Scientist: How does a small protein cover a surface that mixes greasy helices with arginines and lysines? That is the problem this site on bacterial dolichol-phosphate mannosyltransferase poses for a 67-residue minibinder.

The target is: MTDLTQPDVTVVVPVKNEEDNILPLLAEIHAALNGVTPFEVVYVDDGSDDRTPAVLADAKRQYPYLRTARHRFSCGQSQAVHTGVRMARGTWIATLDGDGQNDPADIPAMLARRDEEATRSGKPVTMVMIAGHRQKRQDNEIRRLSSKVGNGVRAWLLKDDTPDTGCGLKLFARDTFLRFPRFDHMHRYLPALMLREGGHVVSVRVNHRPRERGTSKYGVWNRLWVSLYDLVGVMWLQRRARNPQVEAQD

The starting binder is: QPSSDEALSILYALTIIAVIIVFKIAQRAKEGDDDDDDDDDDEDEIEAAVDLVEELTQLKFYVVLRQ

Modelled complex:
């Protein structure tokens, strides 16, 4: 029996009011990673008011690699991810959304891609992030146009691999993440933060599934308002930017 | 590869267009019948446009930070 005090990967799962998705997702994580790599799972309960804490307590009796933390009140997904990464024992972090839409079976391929990319790039392996790239249906005009615009803008701006910023399934080194600034919604900017640290981000196609249980706690309108608020933040940063022209004095 | 000012100008313009699209779809959904499968299609269309707003905002963030 493997001693799990030094796992390779910690799967971090932030949840709020996901009582129906805990056990099914844990079973999927087990099936995906058992025998693949030493792992643990950290669930961070972000101030749930349903049976989520009780289900997690029961699950800890079934899954010895399961660890949990609970926020006394909801602090948001970025803070829950950060809490999970901070308590993680694994060198590597795989983040998963707790709503069943990410497929844990994609994690082994992401681990393999990490190893392949470290060999290919020559960069330190800890400076590589593997980001899931969701396969979206494109059977309506708005989806097709949005994908065309997004992909075109990415190709135009970023000559290298472009990250999918919206997918919650990401693989990165624990210690690298802990160097990122901590702020609300930072989990949506992880590829940009990795690039800012001088790292490299590679996308892997992942299986994105419809939500089968419960209701989404992050509605589309809330996502819009958060994005507009973040836009004000970007404008603030833009106004304070400077481009020094450095003349070396030796 | 575009300058940061060129990139941000285009990203802001595209974001405004995407936001306008979100609200036009929402207004169309309010004017239509809200008790059938079309509600799911309208919600998916709104989500697609919001996904684009999020992506464009993150790209603006990237452009500002790379400076």
């Amino acid at each position: 029996m493997t001693d799990l005090t030094q796992p390779d990967v910690t799967v971090v799962v932030p949840v709020k009011n996901e009582e129906d998705n805990i056990l099914p997702l844990l079973a999927e994580i087990h099936a995906a990673l058992n025998g693949v790599t030493p792992f643990e799972v950290v669930y961070v309960d972000d101030g749930s008011d349903d049976r989520t804490p009780a289900v997690l307590a029961d699950a800890k009796r079934q899954y010895p690699y399961l660890r949990t933390a609970r926020h006394r009140f909801s602090c948001g997904q970025s803070q829950a991810v950060h809490t999970g990464v901070r308590m993680a024992r694994g060198t590597w972090i795989a983040t998963l959304d707790g709503d069943g839409q990410n497929d844990p079976a994609d994690i082994p391929a992401m681990l393999a891609r990490r190893d392949e990319e470290a060999t290919r790039s020559g960069k330190p392996v800890t400076m590589v992030m593997i980001a899931g790239h969701r396969q979206k249906r494109q059977d309506n005009e708005i989806r097709r146009l949005s994908s065309k615009v997004g992909n075109g803008v990415r190709a135009w701006l970023l000559k290298d691999d472009t990250p999918d910023t919206g997918c919650g399934l990401k693989l990165f080194a624990r210690d690298t993440f802990l160097r990122f600034p901590r702020f609300d919604h930072m989990h949506r900017y992880l590829p940009a933060l990795m690039l800012r640290e001088g790292g490299h981000v590679v996308s892997v196609r992942v299986n994105h599934r419809p939500r089968e249980r419960g209701t989404s706690k992050y509605g589309v309108w809330n996502r819009l308002w958060v994005s507009l608020y973040d836009l004000v933040g970007v404008m603030w940063l833009q106004r304070r930017a400077r481009n020094p022209q450095v003349e070396a004095q030796d | 590869q575009p300058s940061s000012d060129e990139a941000l100008s285009i990203l802001y313009a595209l974001t405004i267009i995407a936001v306008i699209i979100v609200f036009k779809i929402a207004q169309r959904a309010k004017e239509g019948d809200d008790d059938d499968d079309d509600d799911d299609d309208d919600e998916d269309e709104i989500e697609a446009a919001v996904d684009l707003v999020e992506e464009l905002t993150q790209l603006k963030f990237y452009v500002v930070l790379r400076q």

Colleague: It begins with helix 2 running along the site and helix 1 adding mostly nonpolar contacts. All the structures and binding effects we discuss are computed, not measured.

Scientist: What does the first step, L11I+L59H, do?

Colleague: Predicted binding is much weaker. Binder L11 in helix 1 only grazes the target, but L59 in helix 2 rests against target V153, R154 and L157. The variant has no reliable pose. Polar histidine may suit that largely greasy patch poorly, though the edits aren't separated.

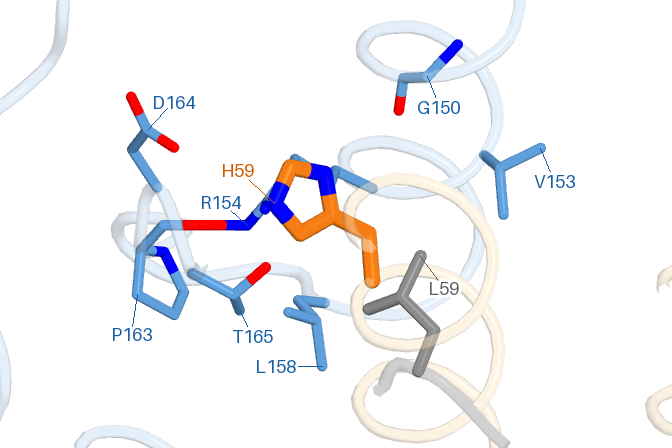
L59H, laid onto the earlier pose, with the old side chain gray, the new one orange, and target residues including V153, R154 and L158 blue. In every panel, a dashed line is a polar contact in that particular model; the text goes by what most predictions agree on, which may be fewer bonds.

Scientist: And Q1D+D44Q+E45S+Q58H?

Colleague: Predicted affinity falls sharply, and the binder's placement becomes uncertain. In helix 2, D44 forms a salt bridge with target R143, E45 touches target I142, and Q58 hydrogen-bonds to target T165. Removing acids near an arginine is one plausible cost.

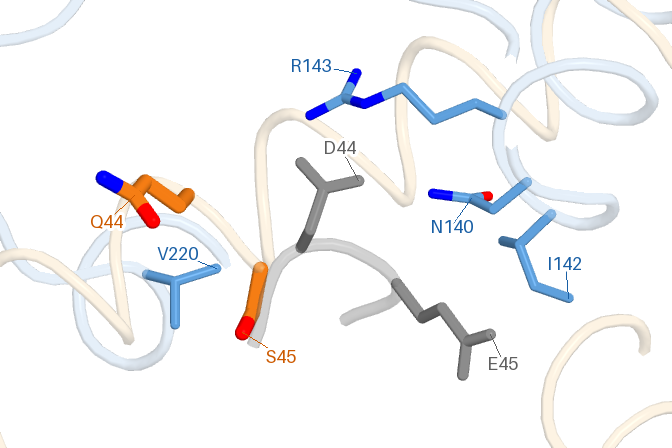
D44Q+E45S on the earlier pose, beside target N140, I142 and R143.

Scientist: What about E47H+Q58T?

Colleague: The pair is predicted to weaken binding. Binder E47 bridges target R143 and R223, whereas histidine hydrogen-bonds to R223 and touches V220. Binder T58 stays against target T165 and Y189 but lacks glutamine's hydrogen bond. Either loss could matter.

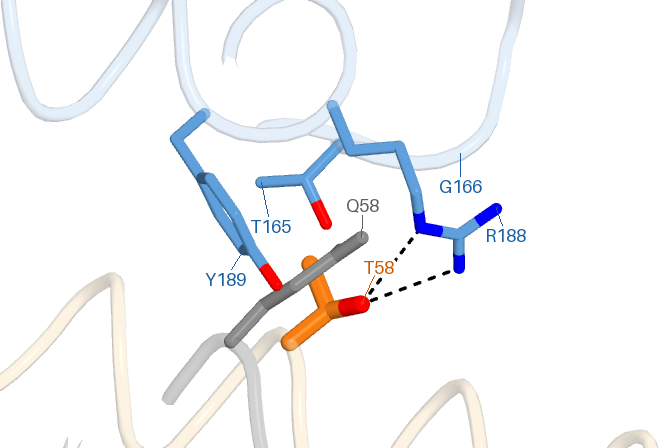
Q58T with target T165, R188 and Y189.

Scientist: How does A48E+D51W+E55T+Y62S fare?

Colleague: It is predicted to be very harmful. It removes the salt bridges from binder D51 to target K136, R143 and R223, and from binder E55 to target R154. The Y62 ring, which lies against target L158, A192 and L195, goes too. No dependable pose emerges, and no single edit can be blamed.

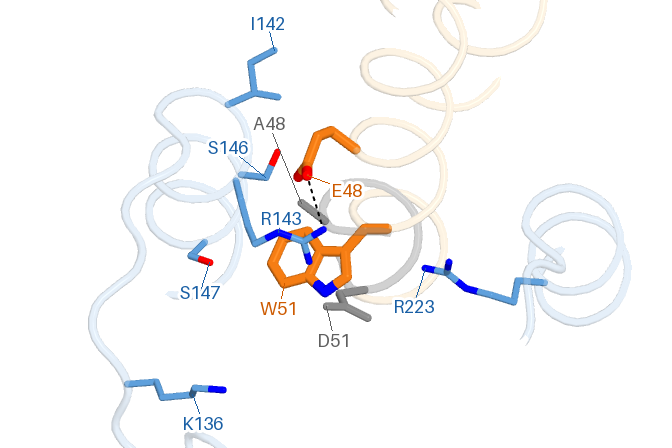
A48E+D51W near target K136, I142, R143 and R223.

Scientist: What happens with V53L+L56F?

Colleague: Predicted affinity falls. Binder residue 53 shifts from target L224 to S227, while F56 touches target V153 just as leucine does. Binder P2 and A7 lose target W156, and binder F23 loses W221, despite gains nearby. The extra bulk on helix 2 may displace helix 1.

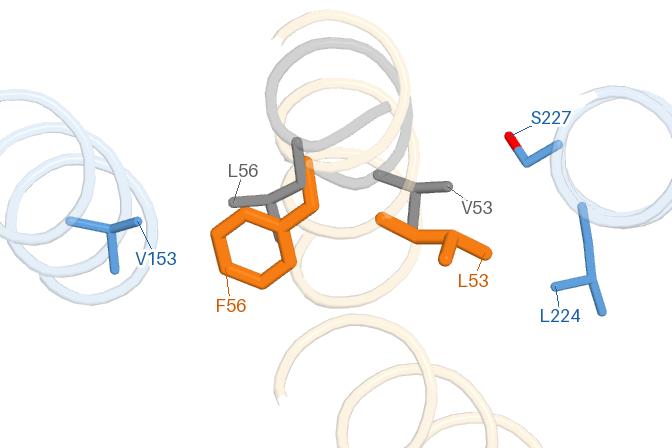
V53L+L56F with target V153, L224 and S227.

Scientist: And I10V+V53I+L65M+R66N?

Colleague: Predicted binding is stronger, so this becomes the working design. Binder V10 retains the contact with target W156, and I53 only brushes target L224 and S227. At the end of helix 2, M65 settles against target R196, which leucine hardly reaches. R66N removes a positive charge near that arginine, which may help, but the credit belongs to the set.

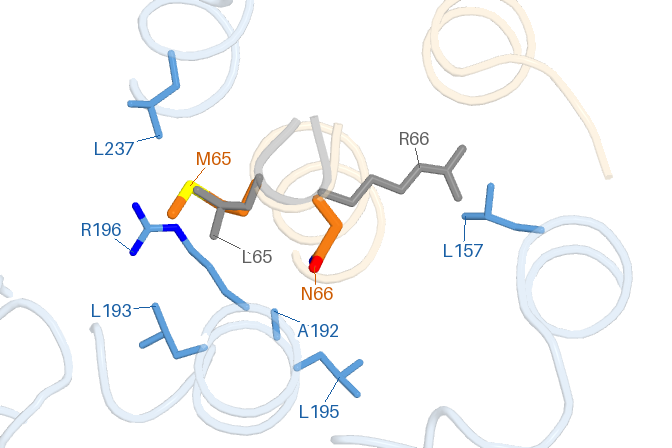
L65M+R66N near target A192, L195 and R196.

Scientist: From there, what does E47A+M65Y do?

Colleague: It is predicted to weaken binding greatly, leaving no clear pose. Alanine cannot replace binder E47's salt bridges to target R143 and R223, and a rigid ring may fit target R196 less easily than flexible methionine.

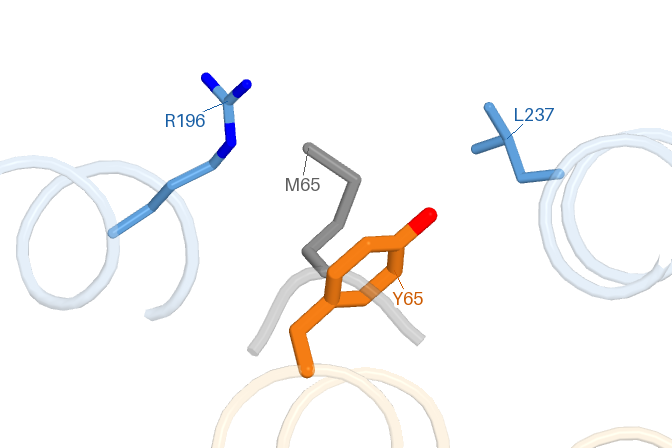
M65Y on the earlier pose, with target R196 and L237.

Scientist: How about E43Y+D44V+E47Y+I53V?

Colleague: Predicted affinity falls steeply, and the new contacts can't be assigned. Binder E43 touches target K217, while D44 and E47 pair with target R137, R143 and R223 between them. I53V merely restores the starting residue, so stripping those acids seems the likelier cause.

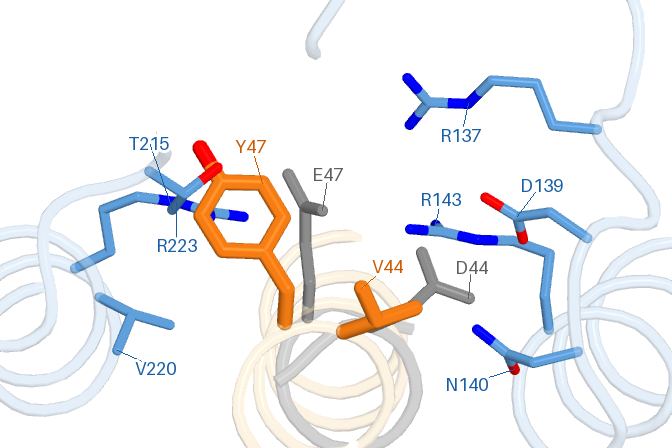
D44V+E47Y among target R137, N140, R143 and R223.

Scientist: What comes of P2Y+L11Q?

Colleague: Predicted binding is far weaker, without a trustworthy pose. P2, in the binder's opening loop, lies against target W156 and L157, and binder L11 skims target V153 and L157. Losing proline's rigidity or bringing an amide to this oily patch could each be costly.

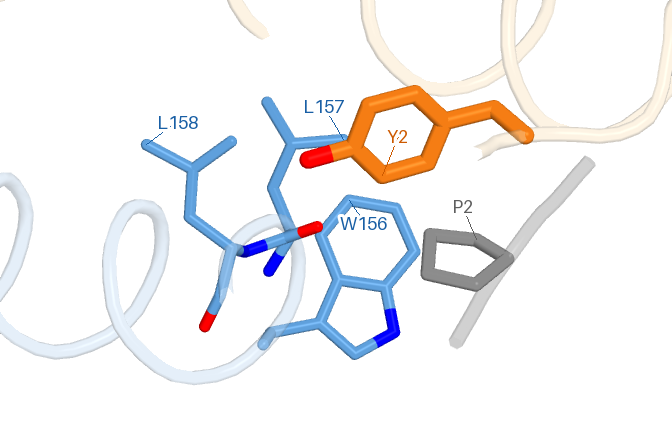
P2Y on the earlier pose, beside target W156, L157 and L158.

Scientist: And the step A48T+E55Q?

Colleague: It is predicted to be harmful. Binder T48 keeps alanine's contacts with target I142 and R143, but Q55 offers target R154 a hydrogen bond in place of a salt bridge. Binder E47 and D51 also lose their bridges to R143, perhaps because branched threonine nudges that arginine.

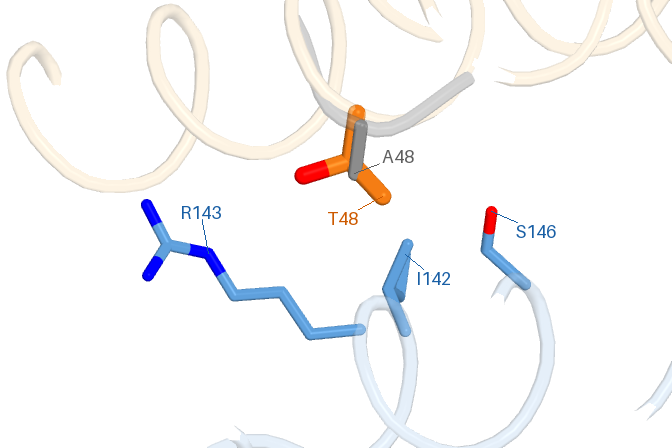
A48T with target I142, R143 and S146.

Scientist: What does A49E+I53A give?

Colleague: A large fall in predicted affinity, with no settled pose. Both original residues touch the target only lightly, A49 at I142 and S146, and I53 at L224 and S227. Those contacts don't explain so large an effect.

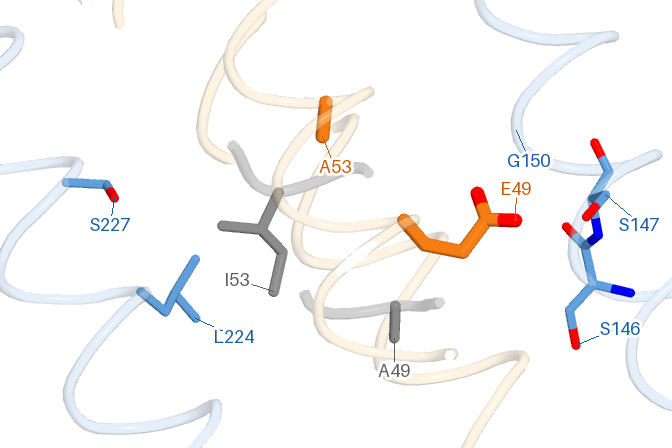
A49E+I53A near target S146, L224 and S227.

Scientist: How does D51G+N66D turn out?

Colleague: Predicted binding is much weaker, and the pose is unresolved. Binder D51 bridges target R134, R143 and R223 in the working design, while N66 makes only glancing contact. Glycine removes those bridges and tends to loosen helices, and an acid at the helix's far end is unlikely to compensate.

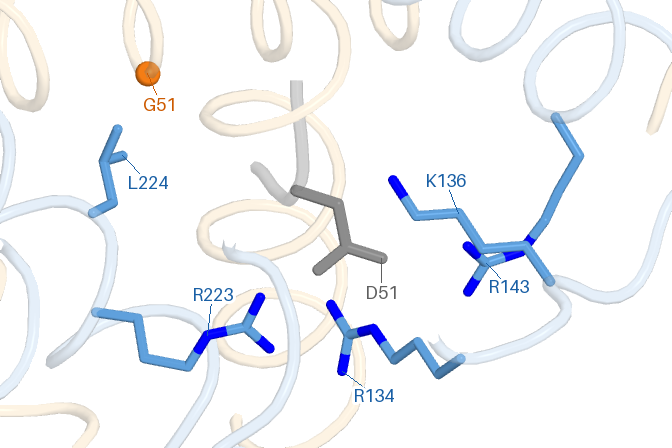
D51G on the earlier pose, among target R134, R143 and R223.

Scientist: What about P2M+D44Y+A48W+E54N?

Colleague: That set is predicted to be very harmful. Binder D44 gives up the charge that pairs with target R137 and R143, as does E54 with target R188 and R223. Tryptophan may also crowd the space binder A48 occupies beside target I142 and R143, though there is no credible pose to check.

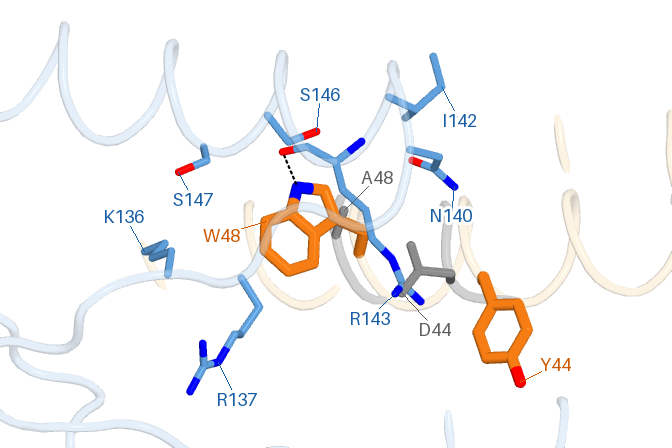
D44Y+A48W near target R137, N140, I142 and R143.

Scientist: And T57V+Q58Y?

Colleague: Predicted affinity rises, and both edits join the working design. Binder Q58 hydrogen-bonds to target T165 and touches Y189. Tyrosine spreads across target T162, P163, T165, Y189, P191 and A192, and hydrogen-bonds to the A192 backbone. Binder V57 sits against target D230 and L231, which threonine only grazes. Fuller packing plausibly explains the pair's gain.

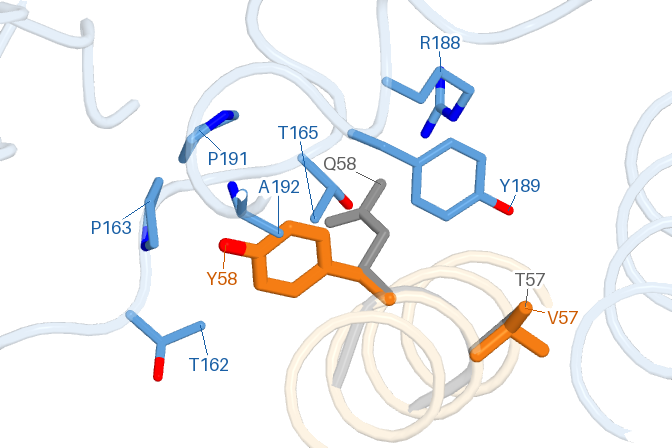
T57V+Q58Y with target P163, T165, Y189, P191 and A192.

Scientist: What does A49L+K60A do?

Colleague: It is predicted to strengthen binding, and both edits are carried forward. Binder L49 reaches target I142 more fully than alanine does. Binder A60 gives up lysine's contact with target L231, but T15 on helix 1 now meets L231, and binder D5 hydrogen-bonds to target Q238. Removing a long, charged side chain may let helix 1 settle, although its share isn't isolated.

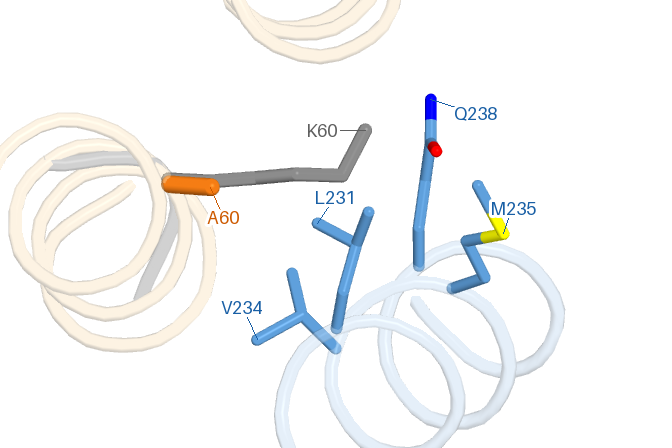
K60A near target L231, V234, M235 and Q238.

Scientist: How does D51S+E54Q fare?

Colleague: Predicted affinity falls a long way, with no convincing placement. Binder D51 pairs with target R143 and R223, and binder E54 with target R188 and R223. Both replacements remain polar, which suggests that hydrogen bonding cannot stand in for this pair's charge.

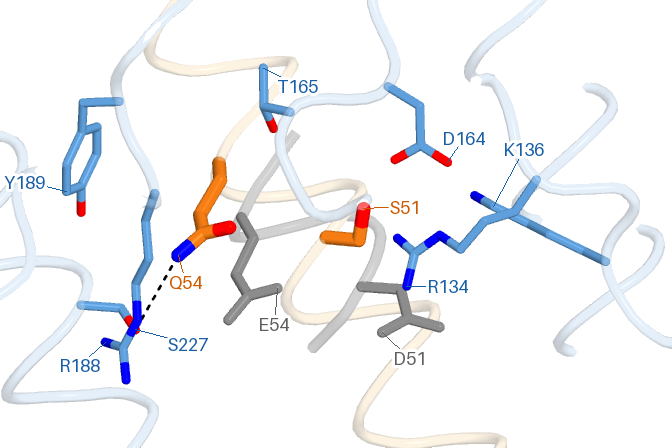
D51S+E54Q with target R134, K136, R188 and Y189.

Scientist: And V22P+F61Y?

Colleague: Predicted binding is far weaker. Binder P22 still touches target W221, but proline may distort helix 1. Binder Y61 keeps target Y189 and V234 and gains L237, yet loses phenylalanine's contacts with F183, A192 and L193. Its hydroxyl may suit that nonpolar pocket poorly, so either edit could be responsible.

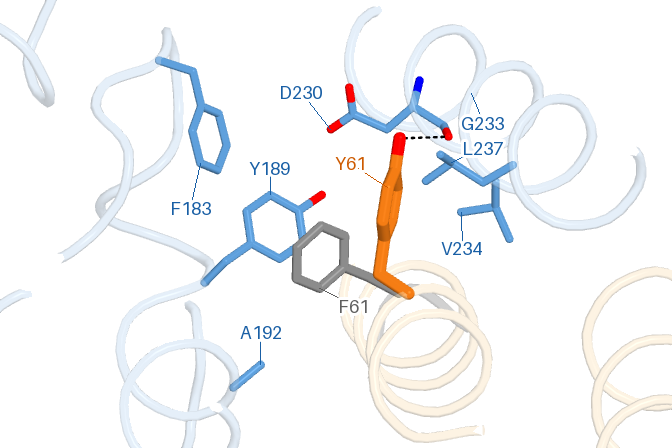
F61Y among target F183, Y189, A192, V234 and L237.

Scientist: Which design comes out best overall?

Colleague: The one carrying I10V+A49L+V53I+T57V+Q58Y+K60A+L65M+R66N. Its predicted binding is much stronger than the starting binder's, and its interface is modelled with confidence.

Its sequence is: QPSSDEALSVLYALTIIAVIIVFKIAQRAKEGDDDDDDDDDDEDEIEALVDLIEELVYLAFYVVMNQ

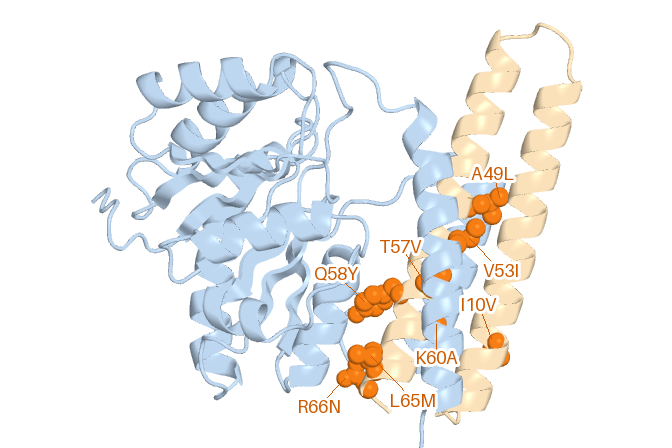
The whole final complex, with the target pale blue, the binder pale orange, and side chains that differ from the start as orange spheres.

Scientist: So what does this target want from a binder?

Colleague: The predictions favor a helix with an acidic stretch followed by a nonpolar, aromatic one. Binder D44, E47, D51 and E54 face target R137, R143, R188 and R223, while binder E55 pairs with target R154. Every step that removes any of these acids lowers predicted affinity, though always alongside other edits.

Further along the binder, they favor tyrosine at 58 for broad packing and a backbone hydrogen bond, leucine at 59 against target L157 and L158, and the rings of F61 and Y62 around target A192. Medium-sized nonpolar side chains suit binder positions 49, 53 and 57, together with a small residue at 60 and neutral ones at 65 and 66 beside target R196. The binder's opening loop and helix 1 cover target W156, W221 and L231.

The predictions argue against neutralizing the acids, adding bulk at binder position 48, raising polarity at 11, 59 or 61, and putting glycine or proline inside the helices. Since the edits all come in groups, each of these preferences remains an inference.